User: The target is the putative pre-16S rRNA nuclease from a Clostridiales bacterium.

Target sequence: MQYFRKMGIDYGKARMGVAFSDLSCTIASADHIYKTQTEEKDLQYFKSLIAQKSVNLVVFGLPLNADGTVCEMTEVVQSFANKLKDFANVEVAFQDERYTSFEAEEYLKEAGIKWEKRKELLDKVSAQIILQNYLDEHPKQ

Starting nanobody, numbered sequentially from its first residue: QVQLVESGGGLVQVGGSLRLSCVVSGSRSLIIAIGWYRQAPGKRREMVADIILANLLLYAGSVKGRFTISRDNAKKTSYLQMNNVKPEDTGVYYCRLFLKRSYWGQGTQVTVSS

Computed backbone of the complex, before any changes:
């Protein structure tokens, strides 16, 4: 039986957070930060990574305005996701990420992590939260 | 609903060792962060040790080198191994889990006697 992972991406113009699920698609774990380059290089990088990790679904965090309306970044993320879907022959999904980083940042503050290190960690935490929220809402049947 | 149950507290002599356990139910994993906090009488609750993401371990300066935090994802349990305990380690120890928000256990008392 072939098993697949899910991937989570916190897309950013400078950096992207990357997370993977386990083979049971129950637990998300932050994996790394990818430094954003050109779109062509980014697509090729993720196509190779998708193959290496046996990914069948990529979940993107969907940045929206607080009221749920689209913003420029929403369209940027959707455009990249659709290109990746075609380029890597993989399914994509979106996870609403409004308000997800506020509570993570408050946790890191209370744990005593200073501002500079908190910013660094939030990119990884965001990718993991995006993917974990998706997995929790879509339990494997 | 997520629930956390601490155990393993009790009386321990100065210089001794104690192992605390925190069993998580109602969640599939110990995913973003799981940690231990403590509160001494009349003091604010403070972080003791924390595991953030897969591999970031944090310790309060006062326990570094003496306490070790670990987790077992299969058992959904976090452990705090307390070695070479001191009177200042006395307090109620709380397990904290972060998923989308923080969840707290009810606490387990640790009392260090001379």
């Amino acid at each position: 039986m072939q098993y697949f992972r899910k991937m989570g991406i916190d897309y950013g113009k400078a950096r992207m957070g990357v997370a993977f699920s386990d083979l049971s698609c129950t637990i998300a774990s932050a994996d790394h930060i990818y430094k954003t380059q050109t779109e062509e290089k980014d697509l090729q990088y993720f196509k190779s990574l998708i193959a290496q990790k046996s990914v069948n679904l990529v979940v993107f965090g969907l940045p929206l305005n607080a009221d749920g309306t689209v913003c420029e970044m929403t369209e940027v993320v959707q455009s990249f996701a659709n290109k990746l879907k075609d380029f890597a022959n993989v399914e994509v999904a979106f996870q609403d990420e409004r308000y997800t980083s506020f509570e993570a940042e408050e946790y890191l503050k209370e744990a005593g992590i200073k501002w500079e290190k908190r910013k660094e960690l939030l990119d990884k935490v965001s990718a993991q939260i995006i993917l974990q929220n998706y997995l929790d809402e879509h339990p494997k049947q | 609903q997520v629930q956390l149950v601490e155990s393993g507290g009790g009386l321990v002599q100065v210089g001794g060792s104690l192992r605390l356990s925190c069993v998580v139910s109602g969640s599939r994993s110990l995913i973003i962060a799981i940690g231990w906090y403590r509160q001494a009488p009349g003091k604010r609750r403070e972080m003791v040790a924390d595991i953030i993401l897969a591999n970031l371990l944090l310790y309060a300066g006062s326990v570094k080198g003496r306490f070790t935090i670990s987790r077992d994802n299969a058992k959904k349990t976090s452990y705090l191994q307390m070695n070479n305990v001191k009177p200042e380690d006395t307090g109620v120890y709380y397990c904290r889990l972060f998923l989308k928000r923080s969840y707290w256990g009810q606490g387990t008392q640790v009392t260090v006697s001379s």

All structures here, and every effect on binding, come from a structure prediction model; none was measured in a laboratory. The first variant is p.Ile32Ala. Ile32, in the binder's CDR1, rests against the target's Gln128 and Ile129. True or false: this substitution makes the nanobody a weaker binder of the target?

Reply: True; it is predicted to become far weaker, so the starting design remains the parent. The model settles on no reliable placement for Ala32, so its new contacts can't be read. A likely reason is size: alanine has much less nonpolar surface to offer Ile129.

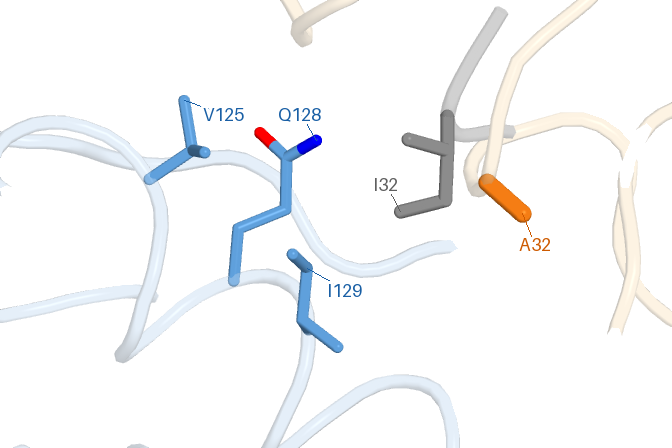
p.Ile32Ala near the target's Val125, Gln128 and Ile129, with the old side chain in gray, the new one in orange and the target's residues in blue. Here and below, any dashes link polar atoms that lie close in one sampled model; the description keeps to bonds found in a majority of the models.

User: Next is p.Phe98Lys, in CDR3. In the parent, Phe98 lies against the target's Glu103, Ala104 and Tyr107. Is the substitution harmful or helpful?

Reply: Harmful, apparently, and by a large predicted margin. The parent is unchanged. Again the model offers no trustworthy pose. Lysine swaps an aromatic ring for a flexible, charged chain, which probably suits Ala104 and Tyr107 poorly, even with the acidic Glu103 close by.

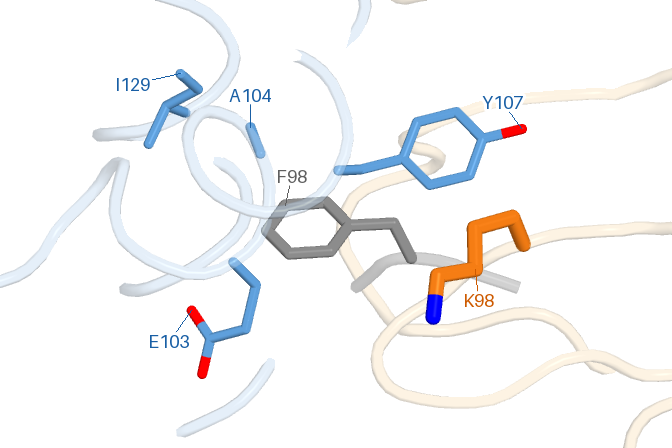
p.Phe98Lys near the target's Glu103, Ala104, Tyr107 and Ile129.

User: Then p.Arg28Tyr + p.Phe98Tyr. Arg28, in CDR1, makes only marginal contact with the target's Thr26 and Ile27, while Phe98 has the contacts just described. Does the pair compromise recognition of the target?

Reply: Yes, the model expects recognition to be compromised, plainly though not drastically, and the parent stays. The binder shifts on the target. Tyr28 now meets the target's Asp136, and Tyr98 keeps only Tyr107. Binder Ile32 gains Glu103 and Ala104, but Arg96 loses its salt bridge with the target's Glu110. That lost charge pairing may contribute; the pair alone can't say which substitution is responsible.

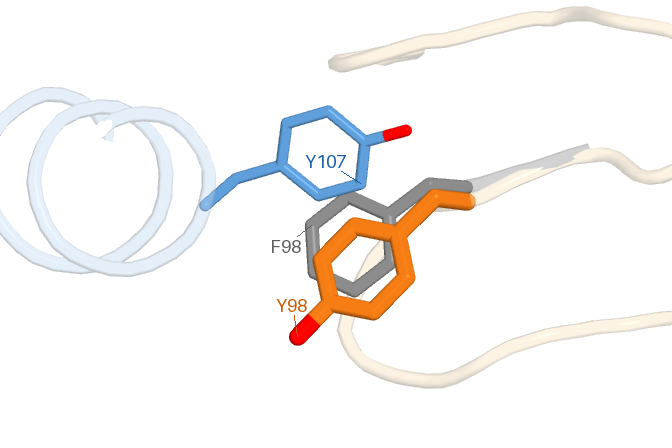
p.Phe98Tyr from the double variant near the target's Tyr107, with the old binder laid onto the new pose.

User: Now p.Phe98Tyr alone, on the same parent, so the ring stays and a hydroxyl is added. Phe98 still touches Glu103, Ala104 and Tyr107. What would you expect this to do to the strength of binding, if anything?

Reply: Probably weaken it, and by a lot, according to the prediction. The parent is kept. The pose shifts here too: Tyr98 holds on to the target's Tyr107 but loses Glu103 and Ala104, and binder Arg96 no longer lies against Tyr107. The added polar group may be unwelcome in this contact. Since the double variant fared less badly, Tyr28 might offset part of the harm, but that is tentative.

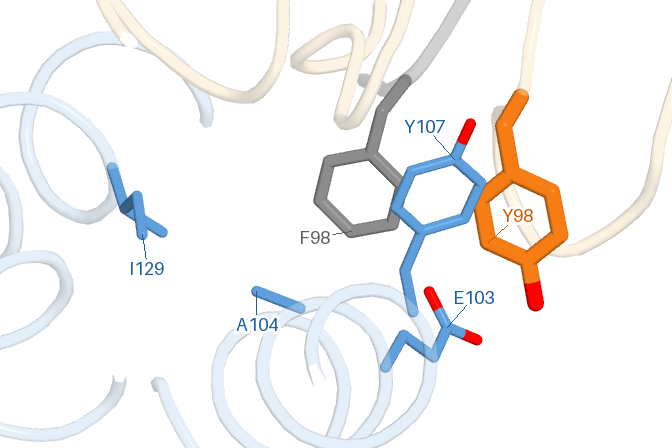
p.Phe98Tyr near the target's Glu103, Ala104, Tyr107 and Ile129.

User: The next variant is p.Ser102Ile, near the end of CDR3. Ser102 only grazes the target's Tyr107. Is the variant expected to keep, gain or lose binding?

Reply: Likely to gain binding, by a clear predicted step, so it becomes the new parent. Ile102 lies against the target's Glu103 and Tyr107, and its backbone hydrogen-bonds to Glu103. Elsewhere, the backbone of binder Leu30 gains a hydrogen bond to Gln128, and binder Lys100 gains one to Asn133. Isoleucine's larger nonpolar side chain probably makes better use of the surface beside Tyr107.

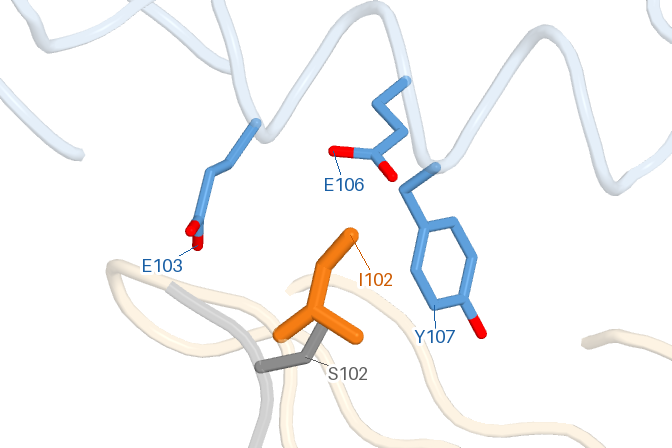
p.Ser102Ile near the target's Glu103, Glu106 and Tyr107.

User: On this new parent, p.Ile32Ala comes round again. Ile32 now sits against the target's Val125 and Ile129. True or false: the substitution makes a weaker binder?

Reply: True; a plain weakening is predicted, and the parent with Ile102 stands. This time the pose can be read: Ala32 has only slight contact with Gln128 and Ile129. Binder Phe98 picks up Val125, which evidently doesn't make up the difference. As before, the lost nonpolar bulk is the likely cause.

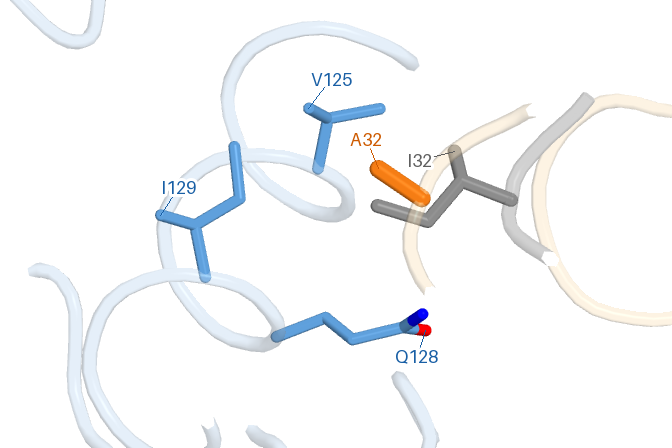
p.Ile32Ala in the Ile102 parent, near the target's Val125, Gln128 and Ile129.

User: And p.Phe98Tyr, also on the new parent? Phe98 now reaches the target's Ile129 as well as Glu103, Ala104 and Tyr107. Harmful or helpful?

Reply: Harmful, apparently, and again the predicted loss is large. The parent doesn't change. No dependable pose emerges, so Tyr98's contacts are unknown. The result agrees with the earlier one: a polar hydroxyl seems poorly tolerated here, even on an aromatic ring.

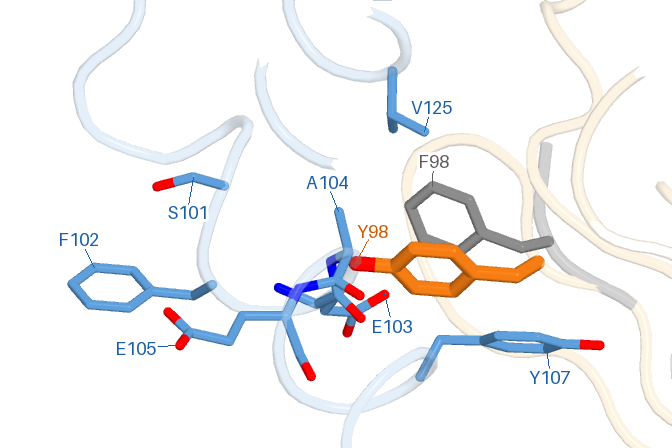
p.Phe98Tyr near the target's Glu103, Ala104, Tyr107 and Val125, with the variant laid onto the parent's pose.

User: What about p.Phe98Val, which is nonpolar but smaller? Phe98's contacts are the same four. Does it compromise recognition of the target?

Reply: Yes, recognition is predicted to be severely compromised, and the parent is retained. The model can't place Val98 with confidence. Valine avoids the polar group but lacks the ring and much of the size, so it probably can't cover the same four residues.

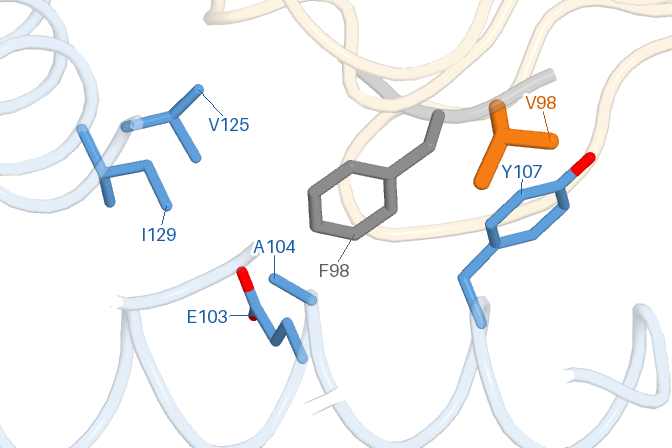
p.Phe98Val near the target's Glu103, Ala104, Tyr107, Val125 and Ile129.

User: Moving to CDR2, the variant is p.Asp50Phe. Asp50 hydrogen-bonds to the target's Tyr107 and lies against it. What would you expect of the binding strength?

Reply: Probably a large loss, on the model's estimate. The parent carries on unaltered. There is no confident placement for Phe50. Its side chain can't form a hydrogen bond like the one Asp50 makes, which probably matters more than any added ring contact with Tyr107.

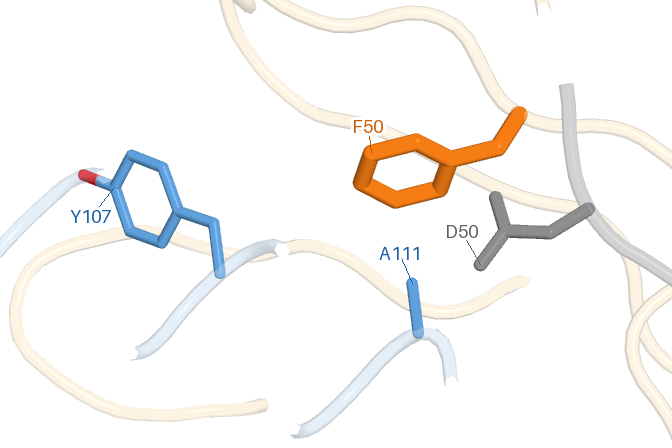
p.Asp50Phe near the target's Tyr107 and Ala111.

User: Next, p.Ser29Asn + p.Ile32Ala, both in CDR1. Ser29 touches the target's Gln132, and Ile32 touches Val125 and Ile129. Is this variant expected to keep, gain or lose binding?

Reply: Likely to lose binding, and heavily. The parent remains. Neither new residue has a pose worth reading. p.Ile32Ala alone was already predicted to weaken this parent, so lost nonpolar bulk probably contributes. Asn29 shows no sign of rescuing it, but its own effect isn't isolated.

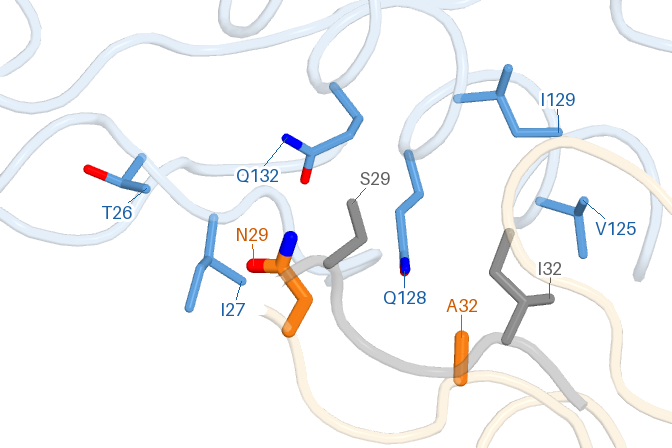
p.Ser29Asn + p.Ile32Ala near the target's Val125, Gln128, Ile129 and Gln132, with the variant laid onto the parent's pose.

User: Back in CDR3, p.Ile102Trp puts a much larger side chain at 102. Ile102 lies against the target's Glu103 and Tyr107, with its backbone hydrogen-bonded to Glu103. True or false: this makes a weaker binder?

Reply: True, and much weaker by prediction, so Ile102 stays in the parent. The model gives no reliable view of Trp102. Both side chains are largely nonpolar, so size is the likelier problem: tryptophan may simply be too bulky for this spot.

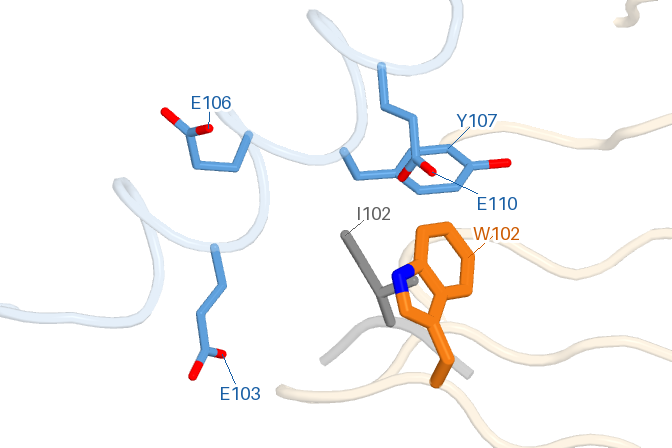
p.Ile102Trp near the target's Glu103, Glu106, Tyr107 and Glu110.

User: Another pair: p.Ile34Met + p.Leu56Tyr. Ile34, in CDR1, has only faint contact with the target's Tyr107; Leu56, in CDR2, rests on Leu121. Harmful or helpful?

Reply: Helpful, apparently: a clear predicted gain, and both substitutions pass into the new parent. Met34 touches Tyr107 as faintly as Ile34 did. Tyr56 keeps the target's Leu121 and adds Ile113 and Lys117. The larger aromatic side chain probably accounts for that wider contact, though the two substitutions were never separated.

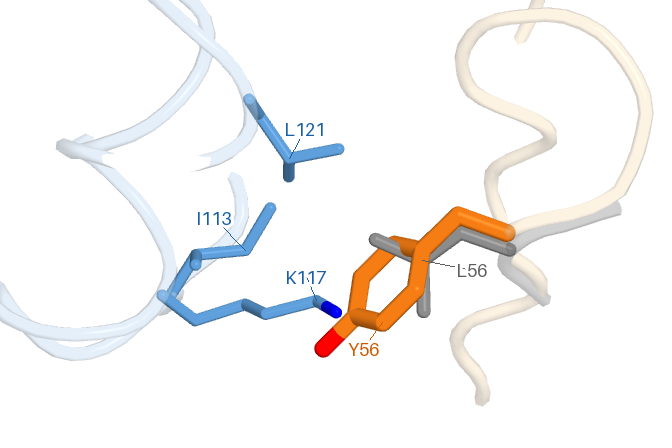
p.Leu56Tyr near the target's Ile113, Lys117 and Leu121.

User: On that parent, p.Leu58Val trims another CDR2 residue. Leu58 lies against the target's Ala111 and Ile113. Does this compromise recognition?

Reply: No, recognition is predicted to improve plainly, and Val58 joins the parent. Val58 gives up Ala111 and keeps Ile113, while the backbone of binder Gly35 gains a hydrogen bond to the target's Tyr107. The smaller side chain may allow a better fit, but the contacts don't really explain the gain.

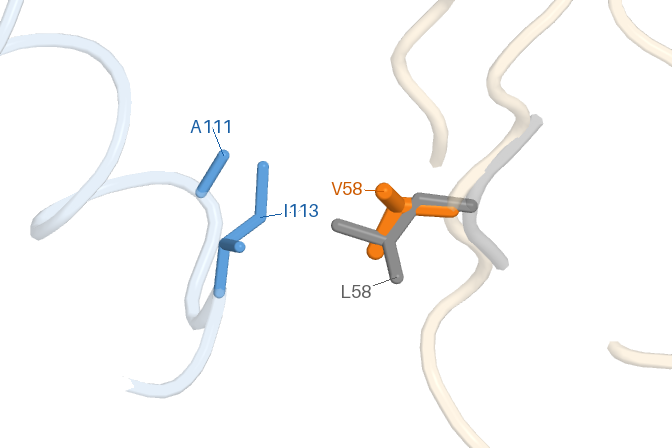
p.Leu58Val near the target's Ala111 and Ile113.

User: Now p.Phe98Leu + p.Lys100Ser, both in CDR3. Phe98 touches the target's Glu103, Ala104, Tyr107 and Ile129; Lys100 hydrogen-bonds to Asn133 and forms a salt bridge with Asp136. What would you expect this pair to do?

Reply: Probably weaken binding greatly, the model suggests, leaving the parent as it was. Leu98 keeps Ala104 and Tyr107 but loses Glu103 and Ile129. Ser100 has only glancing contact with the target's Thr100, Glu103 and Asn133. Serine carries no charge to pair with Asp136, a probable part of the loss; Leu98's share is unclear.

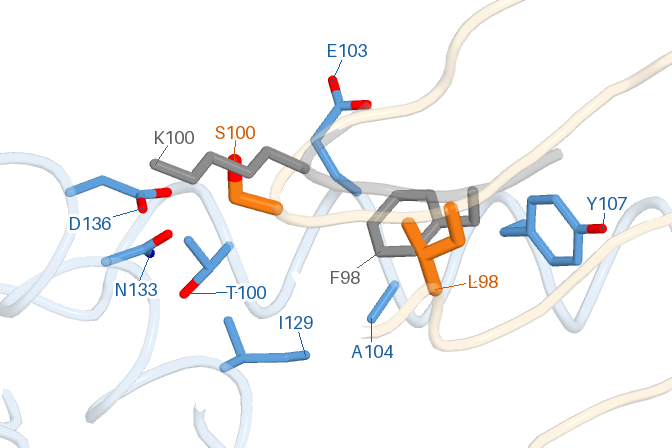
p.Phe98Leu + p.Lys100Ser near the target's Glu103, Ala104, Tyr107, Ile129, Asn133 and Asp136.

User: Then p.Lys100Ser by itself, with Phe98 intact. Lys100 has the same hydrogen bond to Asn133 and salt bridge with Asp136. Is the variant expected to keep, gain or lose binding?

Reply: Likely to lose binding, with a large predicted drop even though Phe98 is kept. The parent holds. Ser100 makes slight contact with the target's Glu103 only, and the Gly35 backbone hydrogen bond to Tyr107 disappears too. Losing the positive charge opposite Asp136 is the likeliest reason.

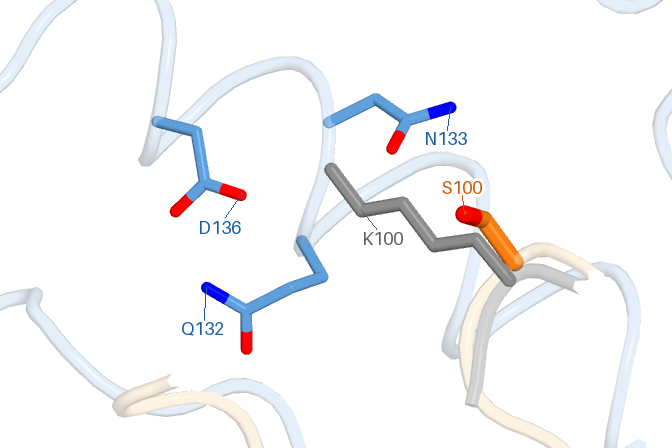
p.Lys100Ser near the target's Gln132, Asn133 and Asp136.

User: Which design is the overall best, then?

Reply: The last parent, which differs from the starting nanobody by p.Ile34Met + p.Leu56Tyr + p.Leu58Val + p.Ser102Ile. It is predicted to bind far better than the start, in a pose the model is confident about.

Best design: QVQLVESGGGLVQVGGSLRLSCVVSGSRSLIIAMGWYRQAPGKRREMVADIILANYLVYAGSVKGRFTISRDNAKKTSYLQMNNVKPEDTGVYYCRLFLKRIYWGQGTQVTVSS

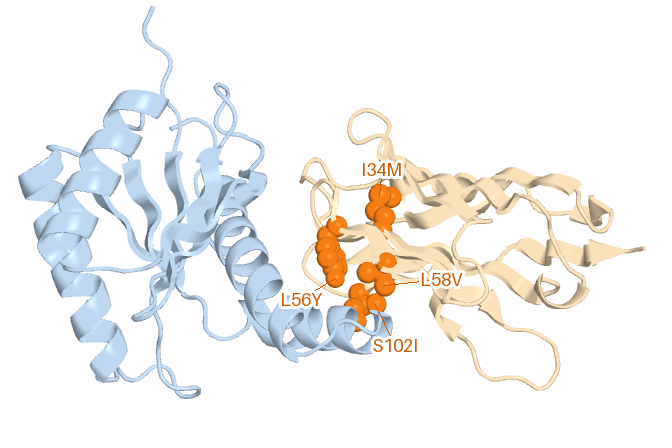
The whole complex of the best design, with the target in pale blue, the binder in pale orange and the side chains that differ from the start as orange spheres.

User: So what does this target want from a binder?

Reply: The predictions favor a mostly nonpolar contact centered on the target's Tyr107, held in place by a few polar and charged pairings.

At 98, they favor phenylalanine. Lysine, tyrosine and valine were each predicted to do badly, so charge, an added hydroxyl and lost size are all best avoided; leucine was tried only alongside Ser100. At 32, isoleucine is favored over alanine, because the target's Val125 and Ile129 seem to need nonpolar bulk. At 102, a mid-sized nonpolar side chain looks best: isoleucine is predicted to beat both the small, polar serine and the bulky tryptophan.

Asp50 should keep its hydrogen bond to Tyr107, and phenylalanine is a poor replacement. Lys100 should keep its positive charge facing Asp136. Arg96 forms a similar salt bridge with Glu110, but it was never varied, so its importance is only inferred.

In CDR2, tyrosine at 56 suits the surface formed by Ile113, Lys117 and Leu121, though its benefit was seen only together with Met34. Valine at 58 is favored over leucine, for reasons the contacts leave open. Bigger is therefore not always better: the predictions favor matching size to each position, and keeping the charged pairings intact.